Nanobody variants against ThiS

The target is the bacterial thiamine biosynthesis protein ThiS.

Target sequence: MKEHISVMVNGVTEKVPRGKSLLWLKDILGEKDANMIVERNGVFVYPQQYDSVFVEDGDTIEFINPDFGG

Starting nanobody, numbered sequentially along the chain: EVQLVESGGGVVQPGGSLRLSCAASGFTLSTRLSYWYRQAAGIERELIASINYGGRTAYVDSVKGRFTISRDNSENTMYLQMNSLRAEDTGLYYCASRSAGPPPRGDPRYKYWGQGTLVTVSS

Predicted starting complex, target first:
């Protein structure tokens, strides 16, 4: 069983492979990471954790640019 | 008027190659995040490759090493070079382009889609 999962990224549903880290998701979606911050299900994720936090089906991921007022 | 137009789809044998094109008008690809998706019959569209406004590319594992996304900024056109094609690569291939970061929800400029081009890999 491998499957794709659905995650909501900035209000848009994306179908992506199961078993991927937040770092992978950030990379495949092309988001720059200079000042970008990430919340998973409303919880801030530290950059050092991106490669060890894995996205799950139904997760809500927000990429937030703090310079844009976020 | 904003438009994305895919082309280059067709029928190929397993192991074959195709190059898909995605021509953009009404906006500049190099200022946006751009993607290829594919959709097999009966399942939701899946993201397979991306290229950002700085030219950085990324791929899902199922196509990595076989597919290459690229962009020609002078032609405002994005490409997907598909090599070593397999039967499971059969589907409709869509290009899409969006602004970076979190726009307000419902913003019509957020993401644009093409109409899709059909790739059939049959033995």
């Amino acid at each position: 069983m491998k499957e794709h999962i659905s995650v909501m990224v900035n209000g848009v549903t994306e179908k992506v492979p199961r078993g991927k880290s937040l770092l992978w998701l950030k990379d495949i979606l092309g988001e720059k990471d200079a000042n970008m911050i990430v919340e998973r299900n409303g919880v801030f994720v530290y950059p050092q954790q991106y490669d060890s936090v894995f996205v799950e089906d139904g997760d809500t991921i927000e990429f937030i640019n703090p310079d844009f007022g976020g | 008027e904003v438009q994305l137009v895919e082309s280059g789809g067709g029928v190929v044998q397993p192991g074959g190659s195709l190059r898909l094109s995605c021509a953009a008008s009404g906006f500049t690809l190099s200022t946006r995040l751009s993607y290829w998706y594919r959709q097999a019959a009966g399942i939701e569209r899946e993201l397979i490759a991306s290229i950002n406004y700085g030219g950085r590319t990324a791929y899902v594992d199922s196509v990595k090493g076989r597919f290459t996304i690229s962009r020609d900024n002078s032609e405002n056109t994005m490409y997907l070079q598909m090599n070593s094609l397999r039967a499971e690569d059969t589907g409709l291939y869509y290009c899409a382009s969006r602004s970076a970061g979190p726009p307000p929800r419902g913003d019509p400029r957020y993401k644009y889609w093409g109409q899709g081009t059909l790739v059939t890999v049959s033995s």

All structures and binding effects described here come from computation, not from measurement.

The first design carries L33W in CDR1, where the binder's leucine rests against Gly30 in a target loop. It comes out behind the starting nanobody in the prediction. No reliable binding arrangement emerges, so there are no new contacts to read, but the indole may be too bulky for a spot so close to the target's backbone.

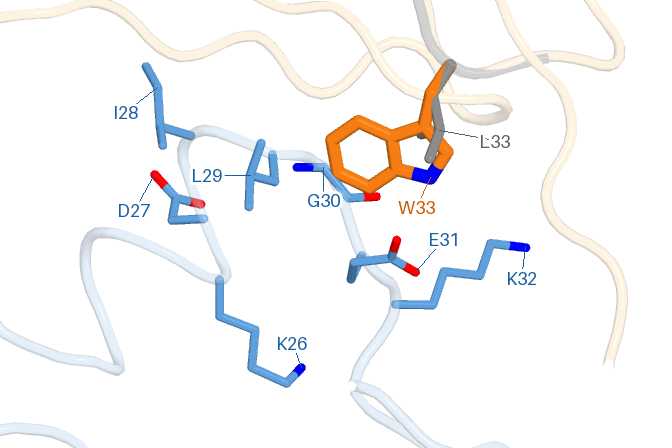
L33W laid onto the earlier design's pose, with the old side chain in gray, the new one in orange and target residues Lys26 to Lys32 in blue. Here and below, any dashes link polar atoms that lie close in one sampled model; some don't hold up in repeat predictions, and the text doesn't count them.

A58R replaces a CDR2 alanine that sits against Asp27 and Ile28 of a target helix. The prediction puts this design behind the start. Its placement on the target is uncertain. Arginine could in principle pair with Asp27, but there is probably too little room for it where a methyl group fits.

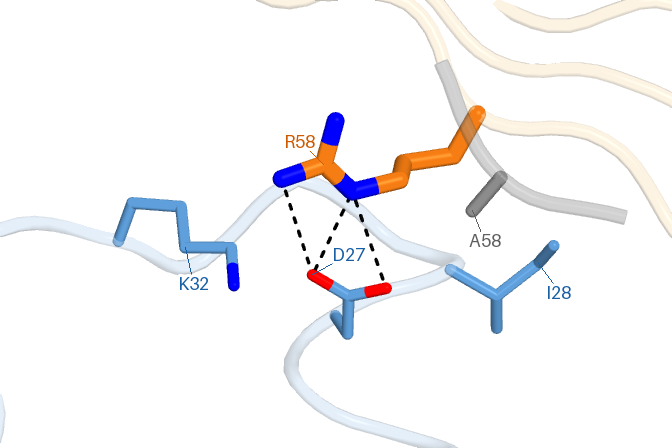
A58R with target residues Asp27, Ile28 and Lys32.

L33N exchanges the leucine beside the target's Gly30 for a polar residue of similar size. The design comes out about level with the start, and the mutation is not kept. Asn33 only grazes Leu29, Gly30 and Glu31 of the target, which suggests that the leucine's contact can be given up at little cost.

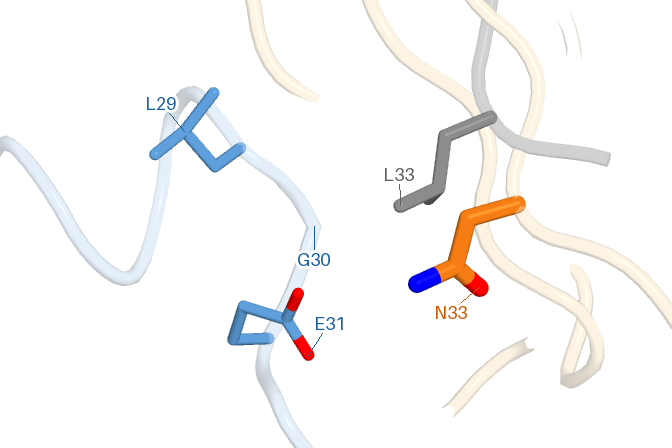
L33N with target residues Leu29, Gly30 and Glu31.

In CDR3, R98H replaces an arginine that forms a salt bridge with the target's Glu31. This design falls behind the start in the prediction. The modelled complex is too uncertain to interpret, although histidine, shorter and mostly uncharged, is unlikely to maintain that bridge.

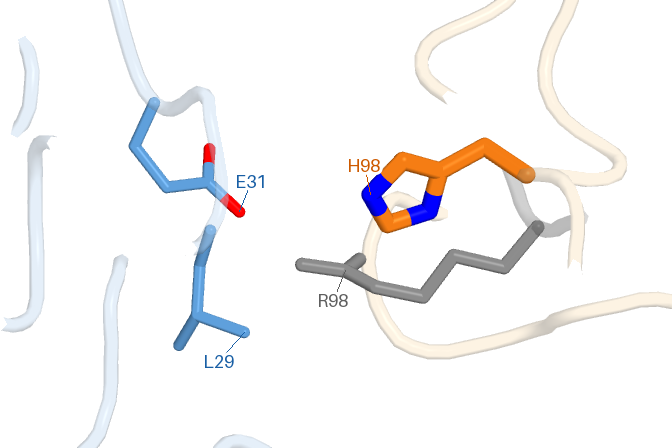
R98H with target residues Leu29 and Glu31.

Y53D changes a CDR2 tyrosine that lies against the target's Lys32. The design comes out ahead in the prediction and becomes the best design so far. Asp53 forms a salt bridge with the same lysine, while the binder's Tyr110 loses its contact with the target's Val12. A complementary charge seems to suit this loop lysine better than an aromatic ring does.

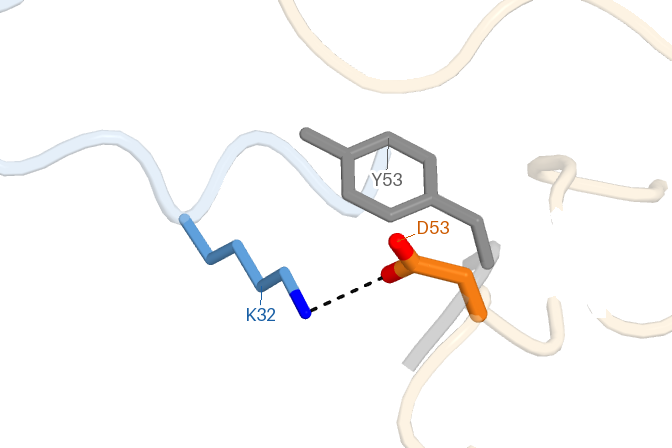
Y53D with the target's Lys32.

With Y53D carried forward, R109W replaces a CDR3 arginine that has no lasting contact with the target. The prediction places it ahead, making Y53D+R109W the best design so far. Trp109 settles against the target's Val9, Asn10, Leu29, Glu31 and Phe63, and its backbone hydrogen-bonds to that of Asn10. The gain probably comes from covering a partly hydrophobic patch that the arginine leaves unused.

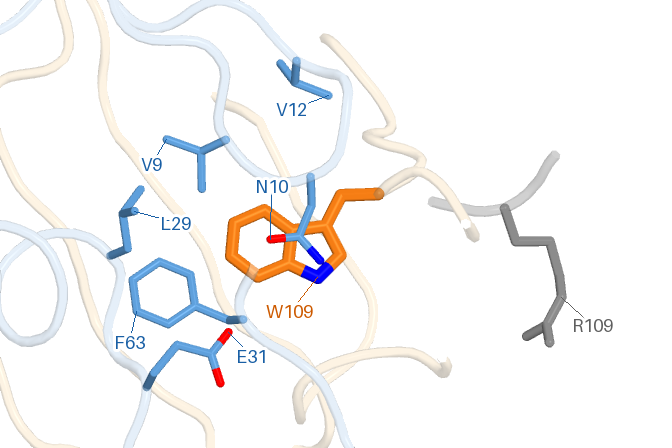
R109W, with the old binder laid onto the new pose, among target residues Val9, Asn10, Val12, Leu29, Glu31 and Phe63.

Y35P alters a CDR1 tyrosine that touches the target's Leu29 and hydrogen-bonds to its backbone. In the prediction, this design lands far behind the best design so far. No dependable pose is found. Proline lacks a backbone NH and restricts the chain's geometry, so it may distort the nanobody strand that supports this face.

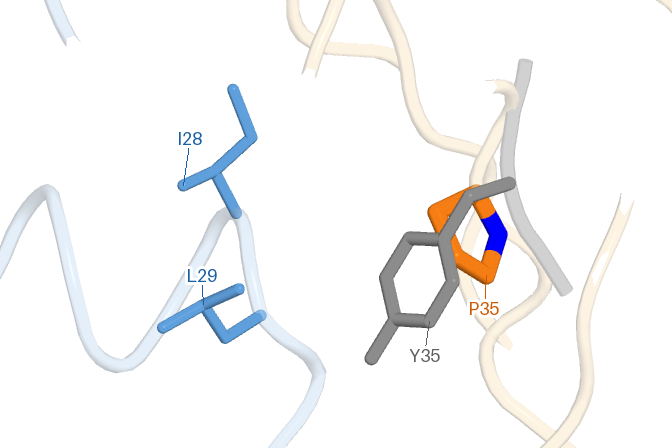
Y35P with target residues Ile28 and Leu29.

L33S puts a small hydroxyl side chain in place of the leucine that contacts the target's Gly30. It comes out behind in the prediction. Ser33 hardly reaches Gly30. The binder's Trp109 and Tyr110 gain contact with the target's Val12, and Tyr110 bonds to its Glu14, but the hydrogen bonds to the target's His4 and Asn10 disappear, as does Ala58's contact with its Asp27. Serine may be too short to hold the loop, letting the interface settle differently.

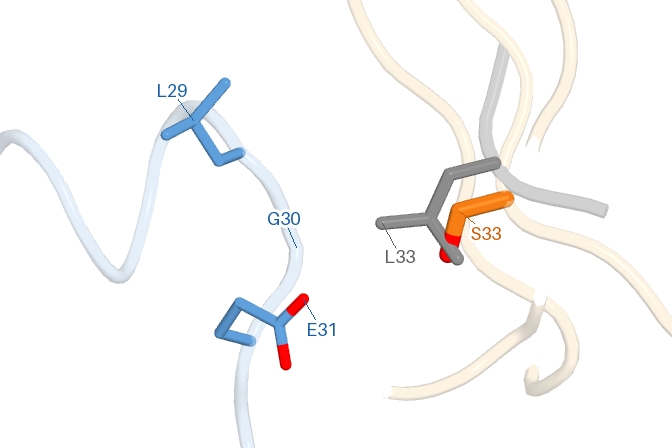
L33S with target residues Leu29, Gly30 and Glu31.

L33N is now made on Y53D+R109W, where the leucine still lies against the target's Gly30. The design comes out far ahead in the prediction, and L33N+Y53D+R109W becomes the best design so far. Asn33 hydrogen-bonds to the target's Glu31 and to the backbone of its Leu29 and Gly30. The backbone of the binder's Gly101 also bonds to Glu31, its Leu47 recovers a backbone bond with the target's Lys15, and its Lys111 meets the target's Val12. The same mutation makes no clear difference on the starting nanobody, so one or both intervening mutations probably seat the binder where the amide can reach this loop.

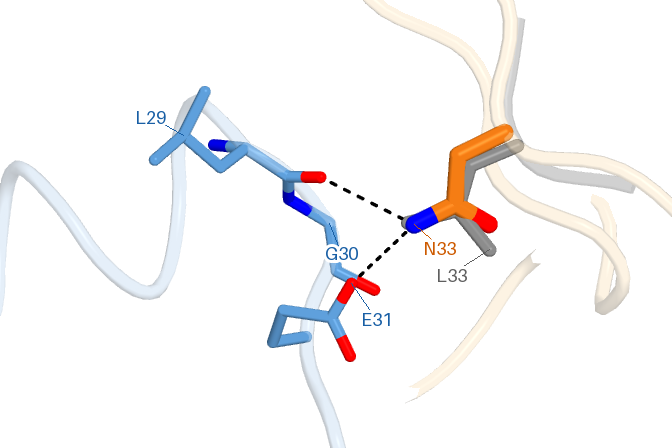
L33N beside the target's Leu29, Gly30 and Glu31.

R98Y replaces the CDR3 arginine that now bonds to the backbone of the target's Leu29 as well as pairing with its Glu31. The prediction leaves this design far behind the best design so far. Tyr98 hydrogen-bonds to the target's Glu14 instead. Further along CDR3, Gly101 loses its bond to Glu31, and Pro102 parts from the target's Asp33 and Ile64. Together with the histidine result, this suggests that a long, positive side chain here anchors the loop.

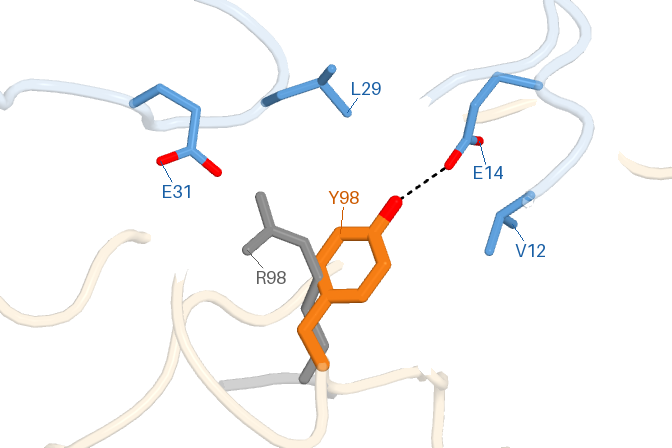
R98Y with target residues Val12, Glu14, Leu29 and Glu31.

W109R restores the original arginine in place of the tryptophan, which covers the target's Val9, Asn10, Glu31 and Phe63 and shares a backbone bond with Asn10. The design drops far behind in the prediction. Arg109 again finds no stable partner, and the hydrogen bonds from the binder's Asn33 and Gly101 to Glu31 are lost, along with its Leu47 backbone bond. The indole appears to help seat the wider interface.

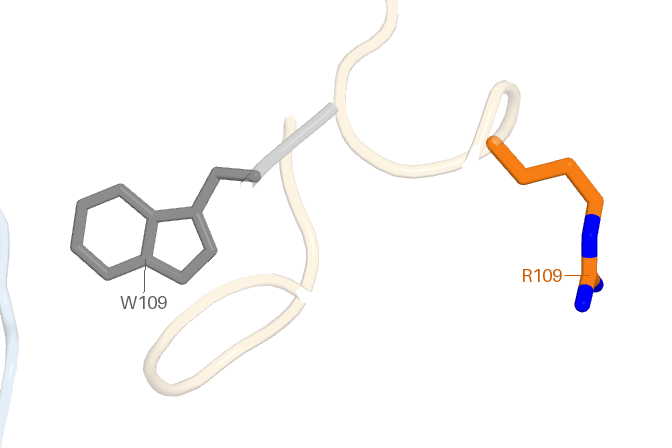
W109R, with the old binder laid onto the new pose and no target residue near enough to be drawn.

K111F changes a CDR3 lysine that touches the target's Val12 and forms a salt bridge with its Glu14. The predicted result is essentially a tie, and lysine stays. Phe111 keeps the Val12 contact without the salt bridge. The binder also loses Asn33's bond to the target's Glu31, Leu47's to its Lys15, and Val60's contact with its Pro17. Nonpolar contact with the valine may compensate, but the contacts do not fully explain why these losses cost so little.

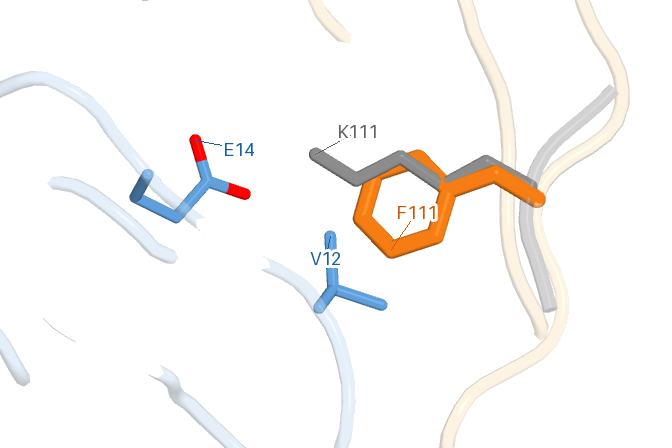
K111F with target residues Val12 and Glu14.

Y35N replaces the tyrosine that leans on the target's Leu29 and bonds to its backbone. This design runs about even with the best design so far in the prediction and is not carried forward. Asn35 only brushes the target's Ile28. The tyrosine's contacts thus seem dispensable, which supports a backbone explanation for the proline result.

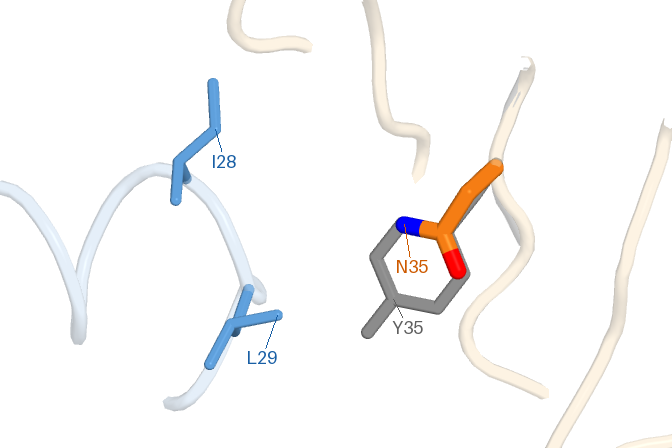
Y35N with target residues Ile28 and Leu29.

R105D reverses the charge of a CDR3 arginine that pairs with the target's Glu39 and lies against its Ile64. It comes out far behind in the prediction. Asp105 makes only glancing contact with the target's Phe68, and the binder's Asn33, Leu47 and Gly101 lose hydrogen bonding. The short acid probably cannot reach Ile64 and is repelled by Glu39.

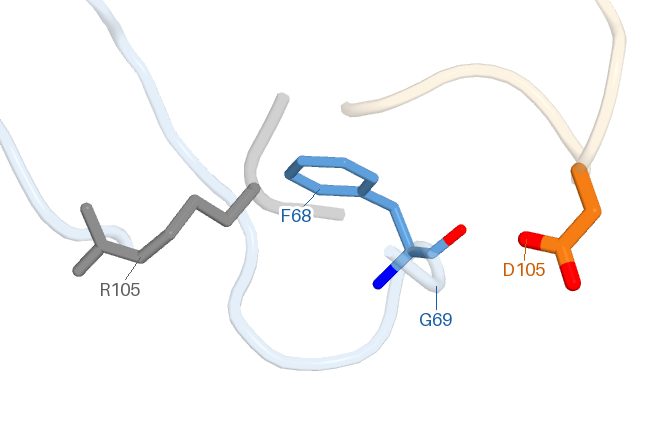
R105D, with the old binder laid onto the new pose, near target residues Phe68 and Gly69.

Y35R introduces a positive charge in place of the tyrosine that contacts the target's Leu29 and its backbone. The prediction ranks it far behind the best design so far. Arg35 keeps those interactions and adds salt bridges to the target's Glu14 and Glu31, but the pose shifts. The binder's Leu47, Val60 and Trp109 find new nonpolar contacts, while its Asn33, Glu46 and Leu47 lose their bonds to the target's Leu29, His4 and Lys15, respectively. The new charge pairs may pull the nanobody out of a better overall fit.

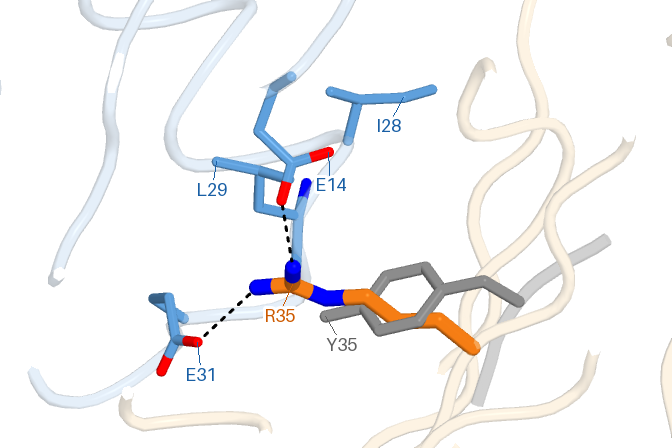
Y35R with target residues Glu14, Ile28, Leu29 and Glu31.

K111E substitutes an acid for the lysine that contacts the target's Val12 and pairs with its Glu14. This design trails far behind in the prediction. Glu111 still touches Val12, but Glu14 now pairs with the binder's Arg98. The binder's Asn52 meets the target's Lys32, Asn33 loses its bonds to the target's Gly30 and Glu31, and the Leu47 backbone bond goes. Since uncharged phenylalanine is tolerated here, repulsion from Glu14 is a likelier cause than the missing salt bridge.

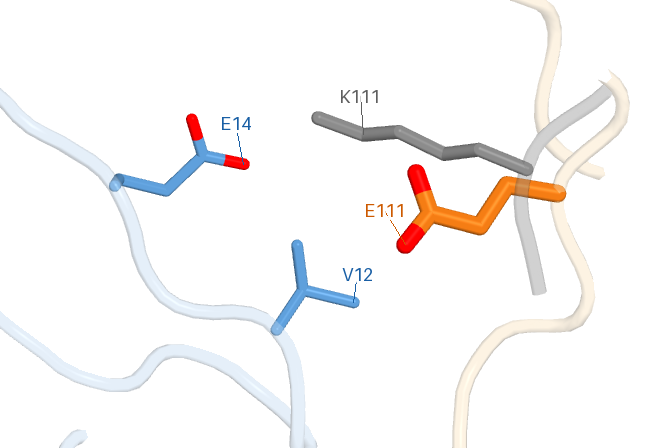
K111E with target residues Val12 and Glu14.

The best design overall is L33N+Y53D+R109W. It comes out far ahead of the starting nanobody in the prediction, with a confidently modelled interface.

Final sequence: EVQLVESGGGVVQPGGSLRLSCAASGFTLSTRNSYWYRQAAGIERELIASINDGGRTAYVDSVKGRFTISRDNSENTMYLQMNSLRAEDTGLYYCASRSAGPPPRGDPWYKYWGQGTLVTVSS

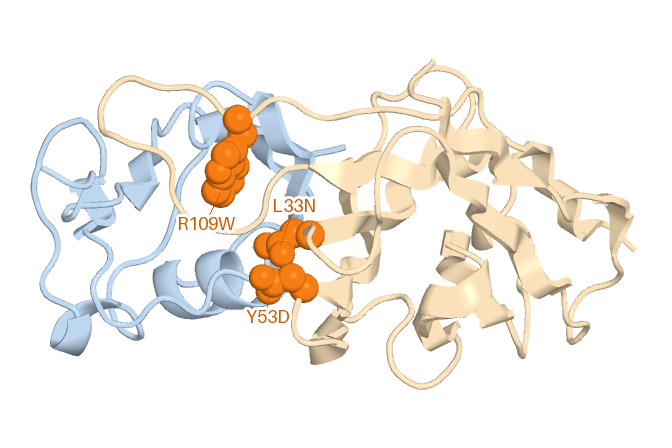
The whole final complex, with the target in pale blue, the binder in pale orange and the side chains changed by L33N+Y53D+R109W as orange spheres.

The predictions favor a binder that meets the ThiS stretch from Leu29 to Lys32 with well-placed polar groups: asparagine at binder position 33 for the backbone and Glu31, aspartate at 53 for Lys32, and arginine at 98 for Glu31. In CDR3 they also favor tryptophan at 109, over the target's Val9 and Phe63, and arginine at 105, facing its Glu39. The asparagine's advantage appears only with Asp53 and Trp109 already present. Around these positions, the binder's Tyr37, Glu46 and Leu47 hydrogen-bond to target strands, its Arg56 and Asp61 pair with the target's Asp27 and Lys20, and its Pro102 to Pro104 lie along the target's C-terminal region, though none of these is varied here.

The predictions disfavor acids at binder positions 105 and 111, which face target glutamates, as well as histidine or tyrosine at 98, tryptophan or serine at 33, and arginine in place of the small Ala58 or of Trp109. Position 111 accepts lysine or phenylalanine. Position 35 accepts tyrosine or asparagine but neither proline nor arginine, whose added salt bridges come with a shifted pose and much poorer predicted binding.